Scientist: The target is a DUF1659 domain-containing protein from Clostridium: MEITTLTKKSLVLKYEVYNPEEDKNIPTSQKFSNIKTNASDEALKNVGEKLAVLINSTGVFIKKEENYIFD

The starting minibinder is: MKKYKERTIRIGDVEVELYYDEDFEDLDPEGAVSALYEIFPDDIKSMVIVDPGKRPVYIVFKEEDDGRKAKVYFVKSEEEAKELL

Computed backbone of the complex, before any changes:
Amino acid sequence: MEITTLTKKSLVLKYEVYNPEEDKNIPTSQKFSNIKTNASDEALKNVGEKLAVLINSTGVFIKKEENYIFD
Amino acid sequence: MKKYKERTIRIGDVEVELYYDEDFEDLDPEGAVSALYEIFPDDIKSMVIVDPGKRPVYIVFKEEDDGRKAKVYFVKSEEEAKELL
Repeated sequence: MEITTLTKKSLVLKYEVYNPEEDKNIPTSQKFSNIKTNASDEALKNVGEKLAVLINSTGVFIKKEENYIFD
Repeated sequence: MKKYKERTIRIGDVEVELYYDEDFEDLDPEGAVSALYEIFPDDIKSMVIVDPGKRPVYIVFKEEDDGRKAKVYFVKSEEEAKELL
């Protein structure tokens, strides 16, 4: 029995950026909202991996965020 | 005069003309565009990937021929991206 409806899907890349002024790594993220709600996990992971190359960081975590409403 | 690498790929029924700065050759722009079409809406215009202290990557999408063709650009600057939009 389905009691929720998926209304929004987002891809989130989480990583760290070195801050030379503080000499430490700062947690950072980029979020790409309003992607296709029917996008598969495989497609999201693949896109996340391709985009992570552009960031040039070794610690990129790829997350999916989903928003639901109750029926 | 701007120098772009040019490639043509097919994604489903859409012929995609890909233009990218040669500095992005090592980032597999063909693979990136193919993957982006799997998850982003057909009406996407642009996106940016930025890591402070690194080169930004601006991606501009231009739909043509009632969606049967598209031009996709990978450029280094906001100014270039604005000229394409």

How does it sit?

Colleague: Every structure and outcome here is computed, with nothing measured. The binder's first helix lies against target A43, V47 and L51, and binder I39 and F40 reach target I35. Its third strand runs beside target Q30 and F32. Binder L27 rests on target V53 and L54, while binder D28 forms a salt bridge with target K50.

Scientist: The first variant edits the binder with I39A and P52A. The isoleucine contacts target I35, A39, A43, L44 and V47, and the proline target V17. Does the pair compromise binding?

Colleague: No, it's a predicted improvement and becomes the baseline. Binder A39 keeps a backbone hydrogen bond to target K36 and contact with V47, while binder A52 meets target S57. Smaller or less rigid residues may let the binder settle, though neither edit is isolated.

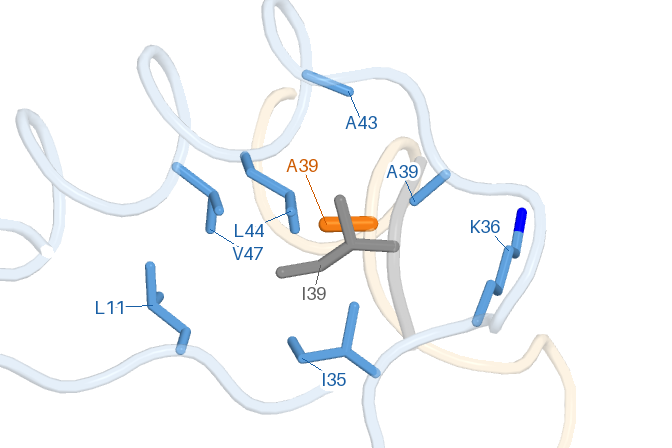
I39A near target I35, K36, A43 and V47, with the old side chain gray, the new one orange and target residues blue. These views use one predicted model apiece and draw its polar contacts as dashes; the text goes by what most predictions agree on, which may be fewer bonds.

Scientist: Binder A35 sits against target N46, V47 and K50, and binder V50's backbone bonds to target Q30. How do A35M and V50Y change affinity?

Colleague: They probably lower it, and no reliable pose emerges. Methionine may crowd the helix contact, or tyrosine the strand.

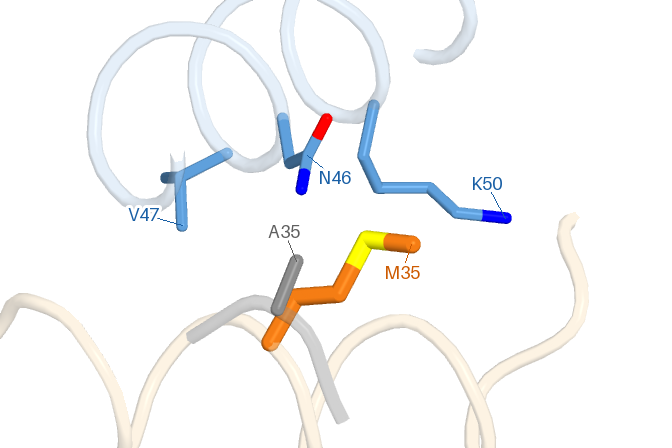
A35M near target N46, V47 and K50.

Scientist: Binder A39 touches target K36 and V47, and binder F40 touches target F32, N34, I35 and V47. Tell me plainly whether A39K with F40L helps or harms.

Colleague: It harms predicted binding greatly, leaving the placement uncertain. Lysine brings charge to a nonpolar patch and leucine removes an aromatic ring; either could be responsible.

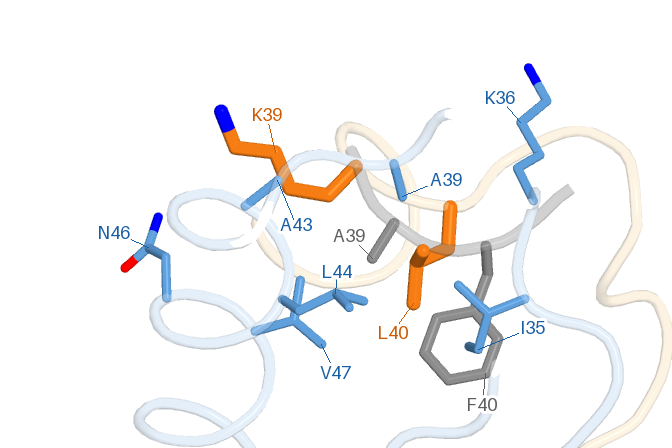
A39K and F40L near target I35, K36, A43 and V47.

Scientist: Take F40Y at that same site, plus V48L and V57L. The valines only graze the target, the first at Q30 and F32, the second at L54. Is binding gained or reduced?

Colleague: Sharply reduced in the model, with no dependable pose. A buried hydroxyl may be costly, but the leucines could also disturb the binder's sheet.

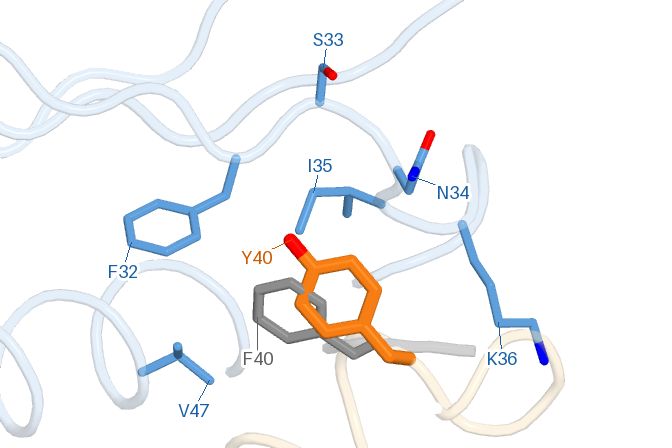
F40Y near target F32, N34, I35 and V47.

Scientist: Binder E38 rests on target A43, and binder I44 brushes target N34. Do E38K and I44A make a better or worse binder?

Colleague: A far worse one, by prediction, and its position is unresolved. These light contacts don't explain so large a loss.

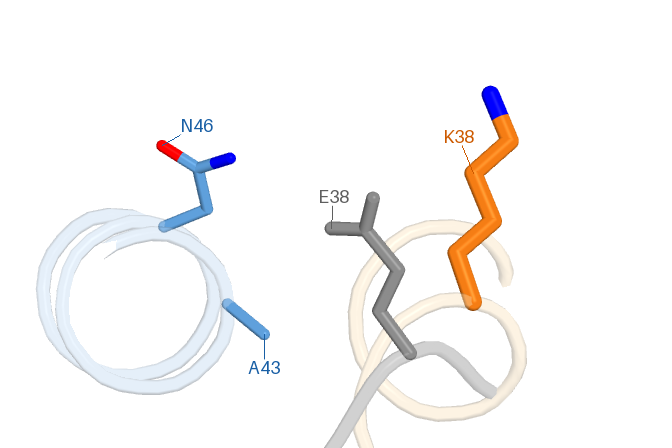
E38K near target A43 and N46.

Scientist: Now F40Y comes with A52Y, replacing the ring by target F32 and the alanine by target S57. Would this variant bind better or worse than the baseline?

Colleague: Much worse, the model says, again without a trustworthy pose. Recurring in poor variants makes F40Y suspect, but it is never tested alone.

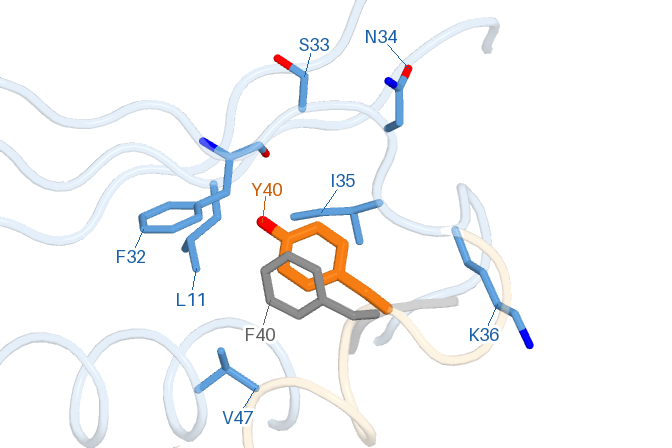
F40Y near target F32, N34, I35 and V47.

Scientist: Binder P41 touches target N34. Does P41E compromise binding?

Colleague: No, it's a computed improvement and the new baseline. Binder E41 forms a backbone hydrogen bond with target N34 and also contacts I35 and K36, while binder V48's backbone bonds to target Q30. Proline lacks an amide hydrogen, so replacing it plausibly frees the loop to pair with the target.

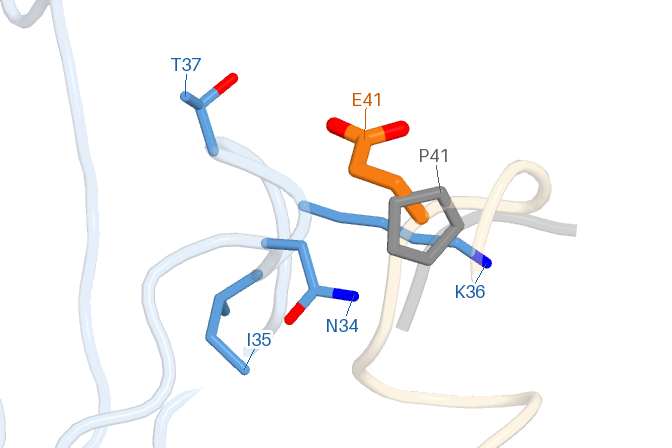
P41E near target N34, I35 and K36.

Scientist: Binder L27 lies on target V53 and L54, E38 on target A43, and V50 bonds to target Q30. How do L27I, E38D and V50I change affinity?

Colleague: They probably leave it unchanged, so the baseline stays. Binder I27 keeps the leucine's partners, D38 and I50 make only faint contact, and V48 loses its bond to target Q30. These conservative swaps seem tolerated together.

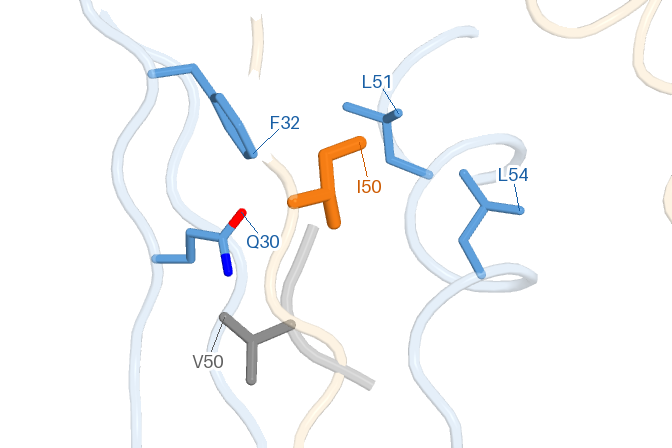
V50I near target Q30 and F32, with the old binder laid onto the new pose.

Scientist: Binder I44 only skims target N34. Does I44V help or harm?

Colleague: Neither, in the prediction, and it isn't kept. Valine sits against target N34, and the bond to target Q30 passes from binder V48 to I49, which loses target F32 and L51. The gains and losses may cancel.

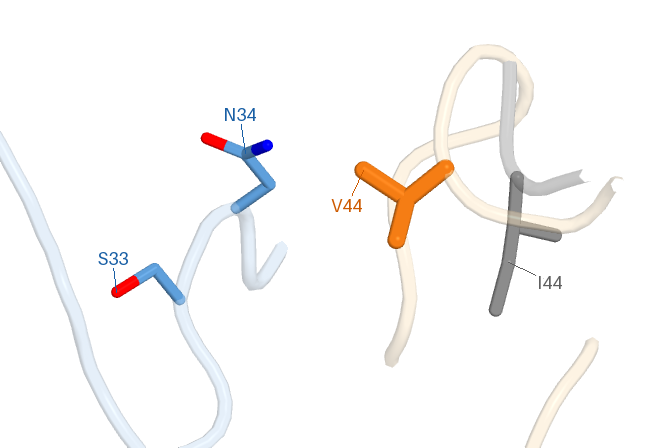
I44V near target S33 and N34.

Scientist: Is binding gained or reduced with L27R, where leucine covers target V53 and L54?

Colleague: Neither; predicted binding holds, and leucine stays. Arginine gives up target V53 but still lies along L54 and hydrogen-bonds to its backbone. Its long stem and polar tip may together compensate for the leucine.

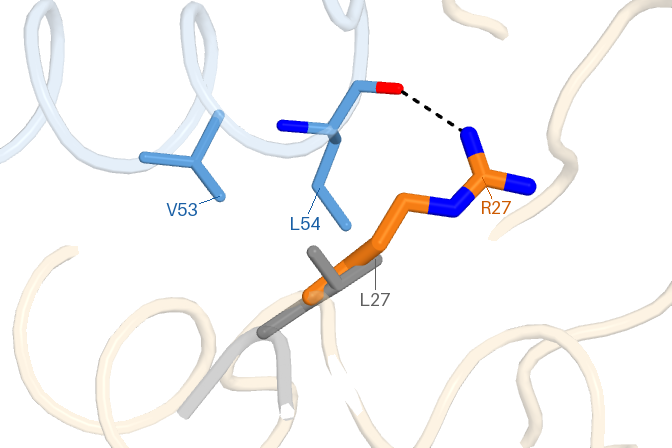
L27R near target V53 and L54.

Scientist: Binder Y37 and A39 both bond through their backbones to target K36, and the alanine touches target A43 and V47. Do Y37F and A39R make a better or worse binder?

Colleague: A much worse one is expected, with no convincing pose. Phenylalanine can make the same backbone bond, so I suspect the bulky, charged arginine, though it isn't isolated.

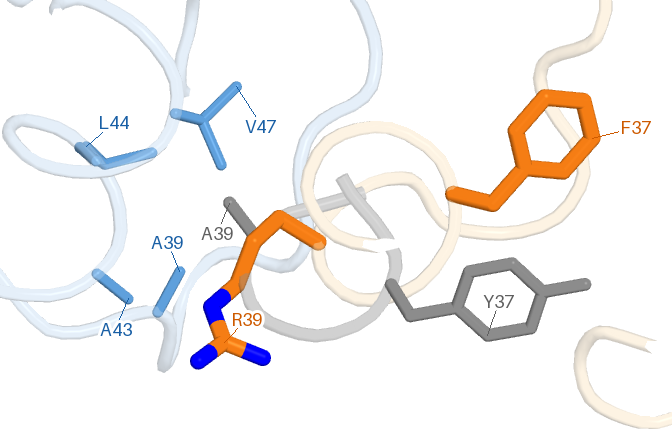
A39R and Y37F near target A43, L44 and V47.

Scientist: Binder D28 pairs with target K50, E41 lines target N34 to K36, and I59 grazes target L54. Would D28H, E41D and I59F together bind better or worse?

Colleague: Far worse than the baseline in the model, with the pose in doubt. Histidine probably forfeits the salt bridge, but the shorter acid or larger sheet residue could matter too.

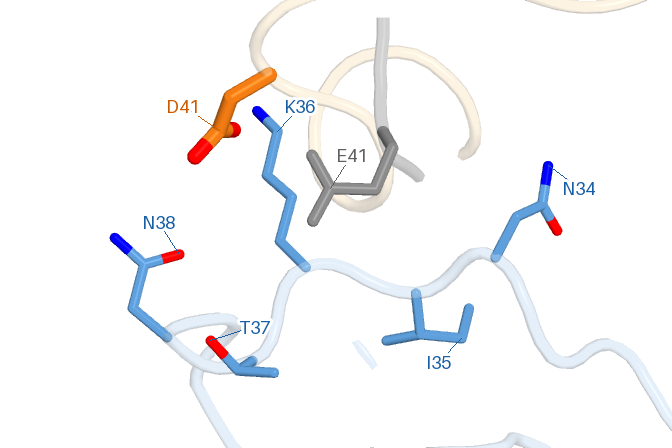
E41D near target N34, I35 and K36, with the variant laid onto the earlier pose.

Scientist: Binder I49 contacts target F32, L51, L54 and I55, V50 bonds to target Q30, and D51 skims target L54 to N56. Do I49Y, V50M and D51S compromise binding?

Colleague: Yes, severely, by prediction. Binder Y49 and S51 hardly reach the target, M50 takes over target F32, L51 and I55, and V48 loses its bond to target Q30. The strand seems to shift, perhaps because tyrosine cannot fit the isoleucine's pocket.

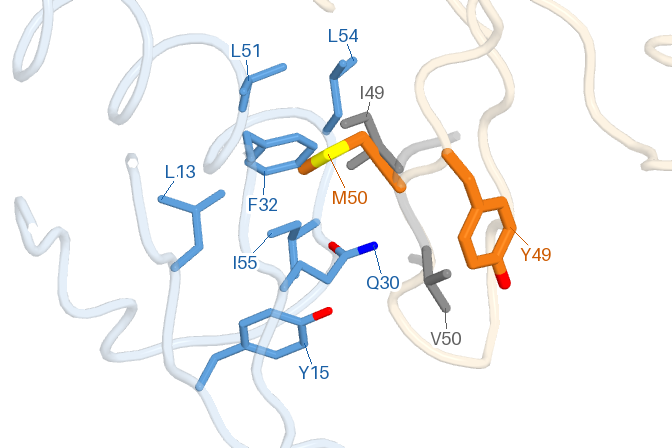
I49Y and V50M near target Q30, F32, L51 and I55.

Scientist: Binder A39 touches target K36, A43 and V47, while D51 and F74 lightly brush target L54. How do A39G, D51N and F74Y change affinity?

Colleague: They probably lower it a great deal, and no clear pose remains. Glycine removes the methyl contact and can loosen a helix, but the other edits may share the blame.

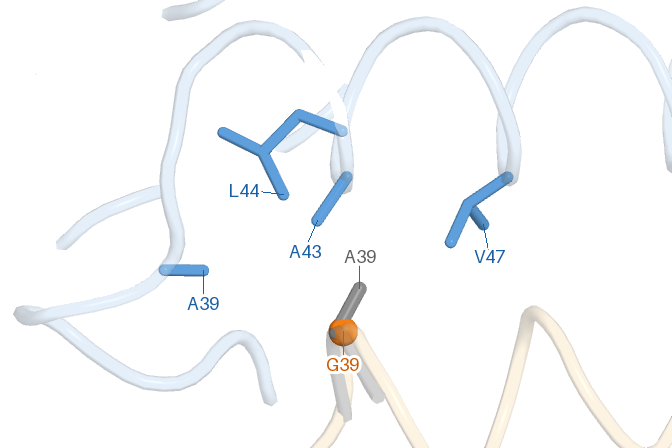
A39G near target A43, L44 and V47.

Scientist: Binder E41 bonds to target N34 and contacts I35 and K36. Does E41Y help or harm?

Colleague: It harms modelled binding. Tyrosine keeps those contacts and even adds a hydrogen bond to target T37's backbone, though binder A39 loses target A43. The side chain evidently matters too; glutamate's charge may suit nearby target K36.

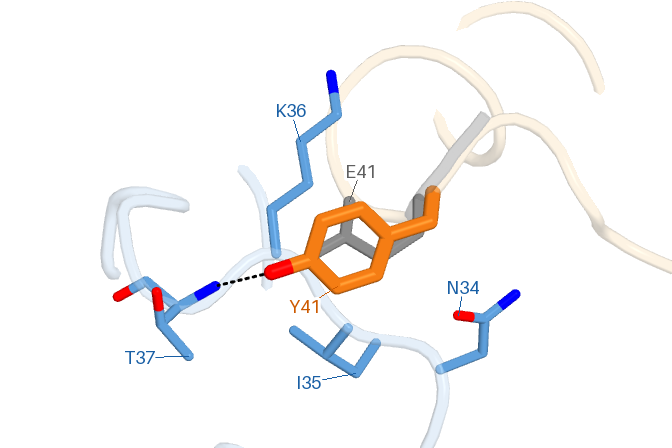
E41Y near target N34, K36 and T37.

Scientist: Binder E6 and K54 have no steady target contact, and V50 bonds to target Q30. Is binding gained or reduced with E6K, V50I and K54N?

Colleague: Gained, by a large predicted margin, making this the baseline. Binder I50's backbone bonds to target Y15 and Q30, both I50 and N54 contact target V17, and binder A52 gains a backbone bond with target Y18. Binder K6 stays off the interface. Extended strand pairing is a likely reason, but V50I brought no gain in its earlier combination, so no single edit earns the credit.

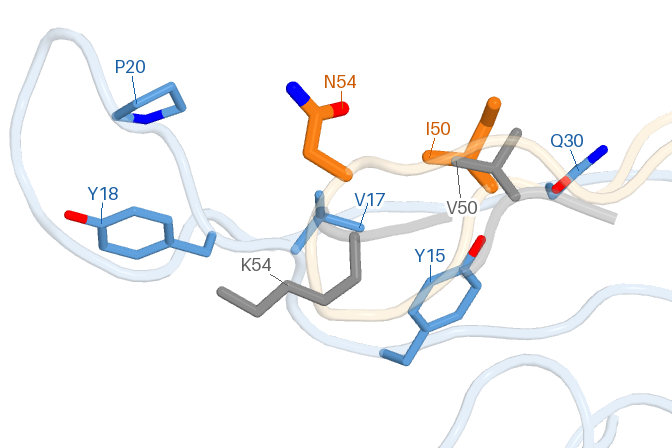
V50I and K54N near target Y15, V17, Y18 and Q30.

Scientist: Binder D51 rests on target I55. Does D51L make a better or worse binder?

Colleague: A worse one, computationally. Leucine contacts target L54 and I55, but binder M47 loses target F32 and L51, and binder A35 loses target K50. The added nonpolar contact may pull the binder out of its better seating.

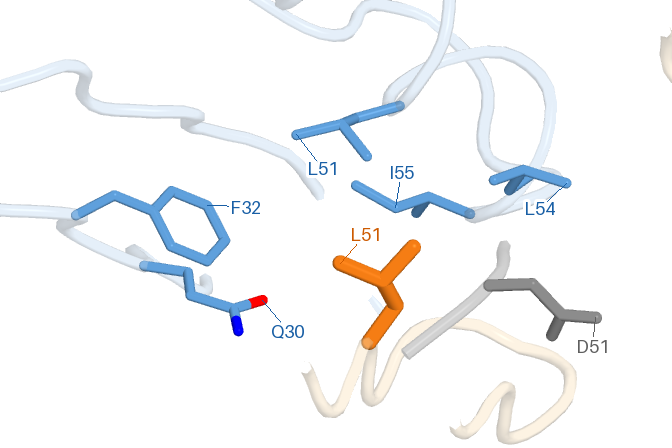
D51L near target F32, L54 and I55, with the old binder laid onto the new pose.

Scientist: Suppose D51L, beside target I55, comes with Y19K and V57I, at positions with no steady contact. Better or worse than the baseline?

Colleague: Predicted to be worse. Leucine now also reaches target L51, binder I57 meets target L54, and K19 stays clear. Binder M47 and A35 suffer the same losses, which points again to D51L.

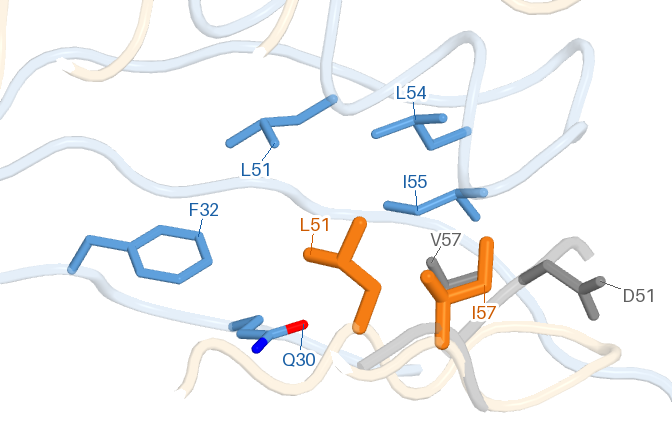
D51L and V57I near target L51, L54 and I55, with the old binder laid onto the new pose.

Scientist: Which design comes out best?

Colleague: The one carrying E6K, I39A, P41E, V50I, P52A and K54N. It is predicted to bind far better than the start, with a confidently modelled interface: MKKYKKRTIRIGDVEVELYYDEDFEDLDPEGAVSALYEAFEDDIKSMVIIDAGNRPVYIVFKEEDDGRKAKVYFVKSEEEAKELL

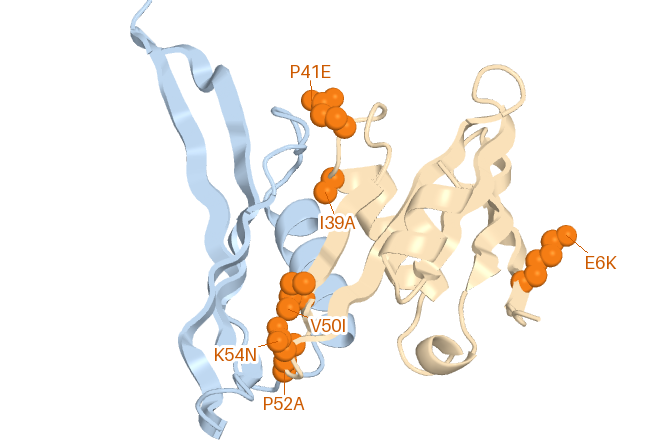
The final complex, with the target pale blue, the binder pale orange and side chains that differ from the start as orange spheres.

Scientist: So what does this target want?

Colleague: The predictions favor nonpolar packing flanked by backbone hydrogen bonds. Binder A35 and A39 offer small side chains to the target helix around V47, while binder F40, M47 and I49 cover target F32 and its nonpolar neighbours. Glutamate at binder 41 is preferred to proline or tyrosine beside target N34 to K36. Binder V48, I50 and A52 pair through their backbones with target Q30, Y15 and Y18, and binder I50 and N54 contact target V17. Binder D28 supplies an acid for target K50, while binder positions 27 and 44 tolerate some change.

The predictions disfavor leucine in place of binder D51. Less certainly, since those edits came in groups, they argue against bulk at binder 35 or 49, long charged residues or glycine at 39, and replacing F40. Added contacts alone don't ensure better predicted binding.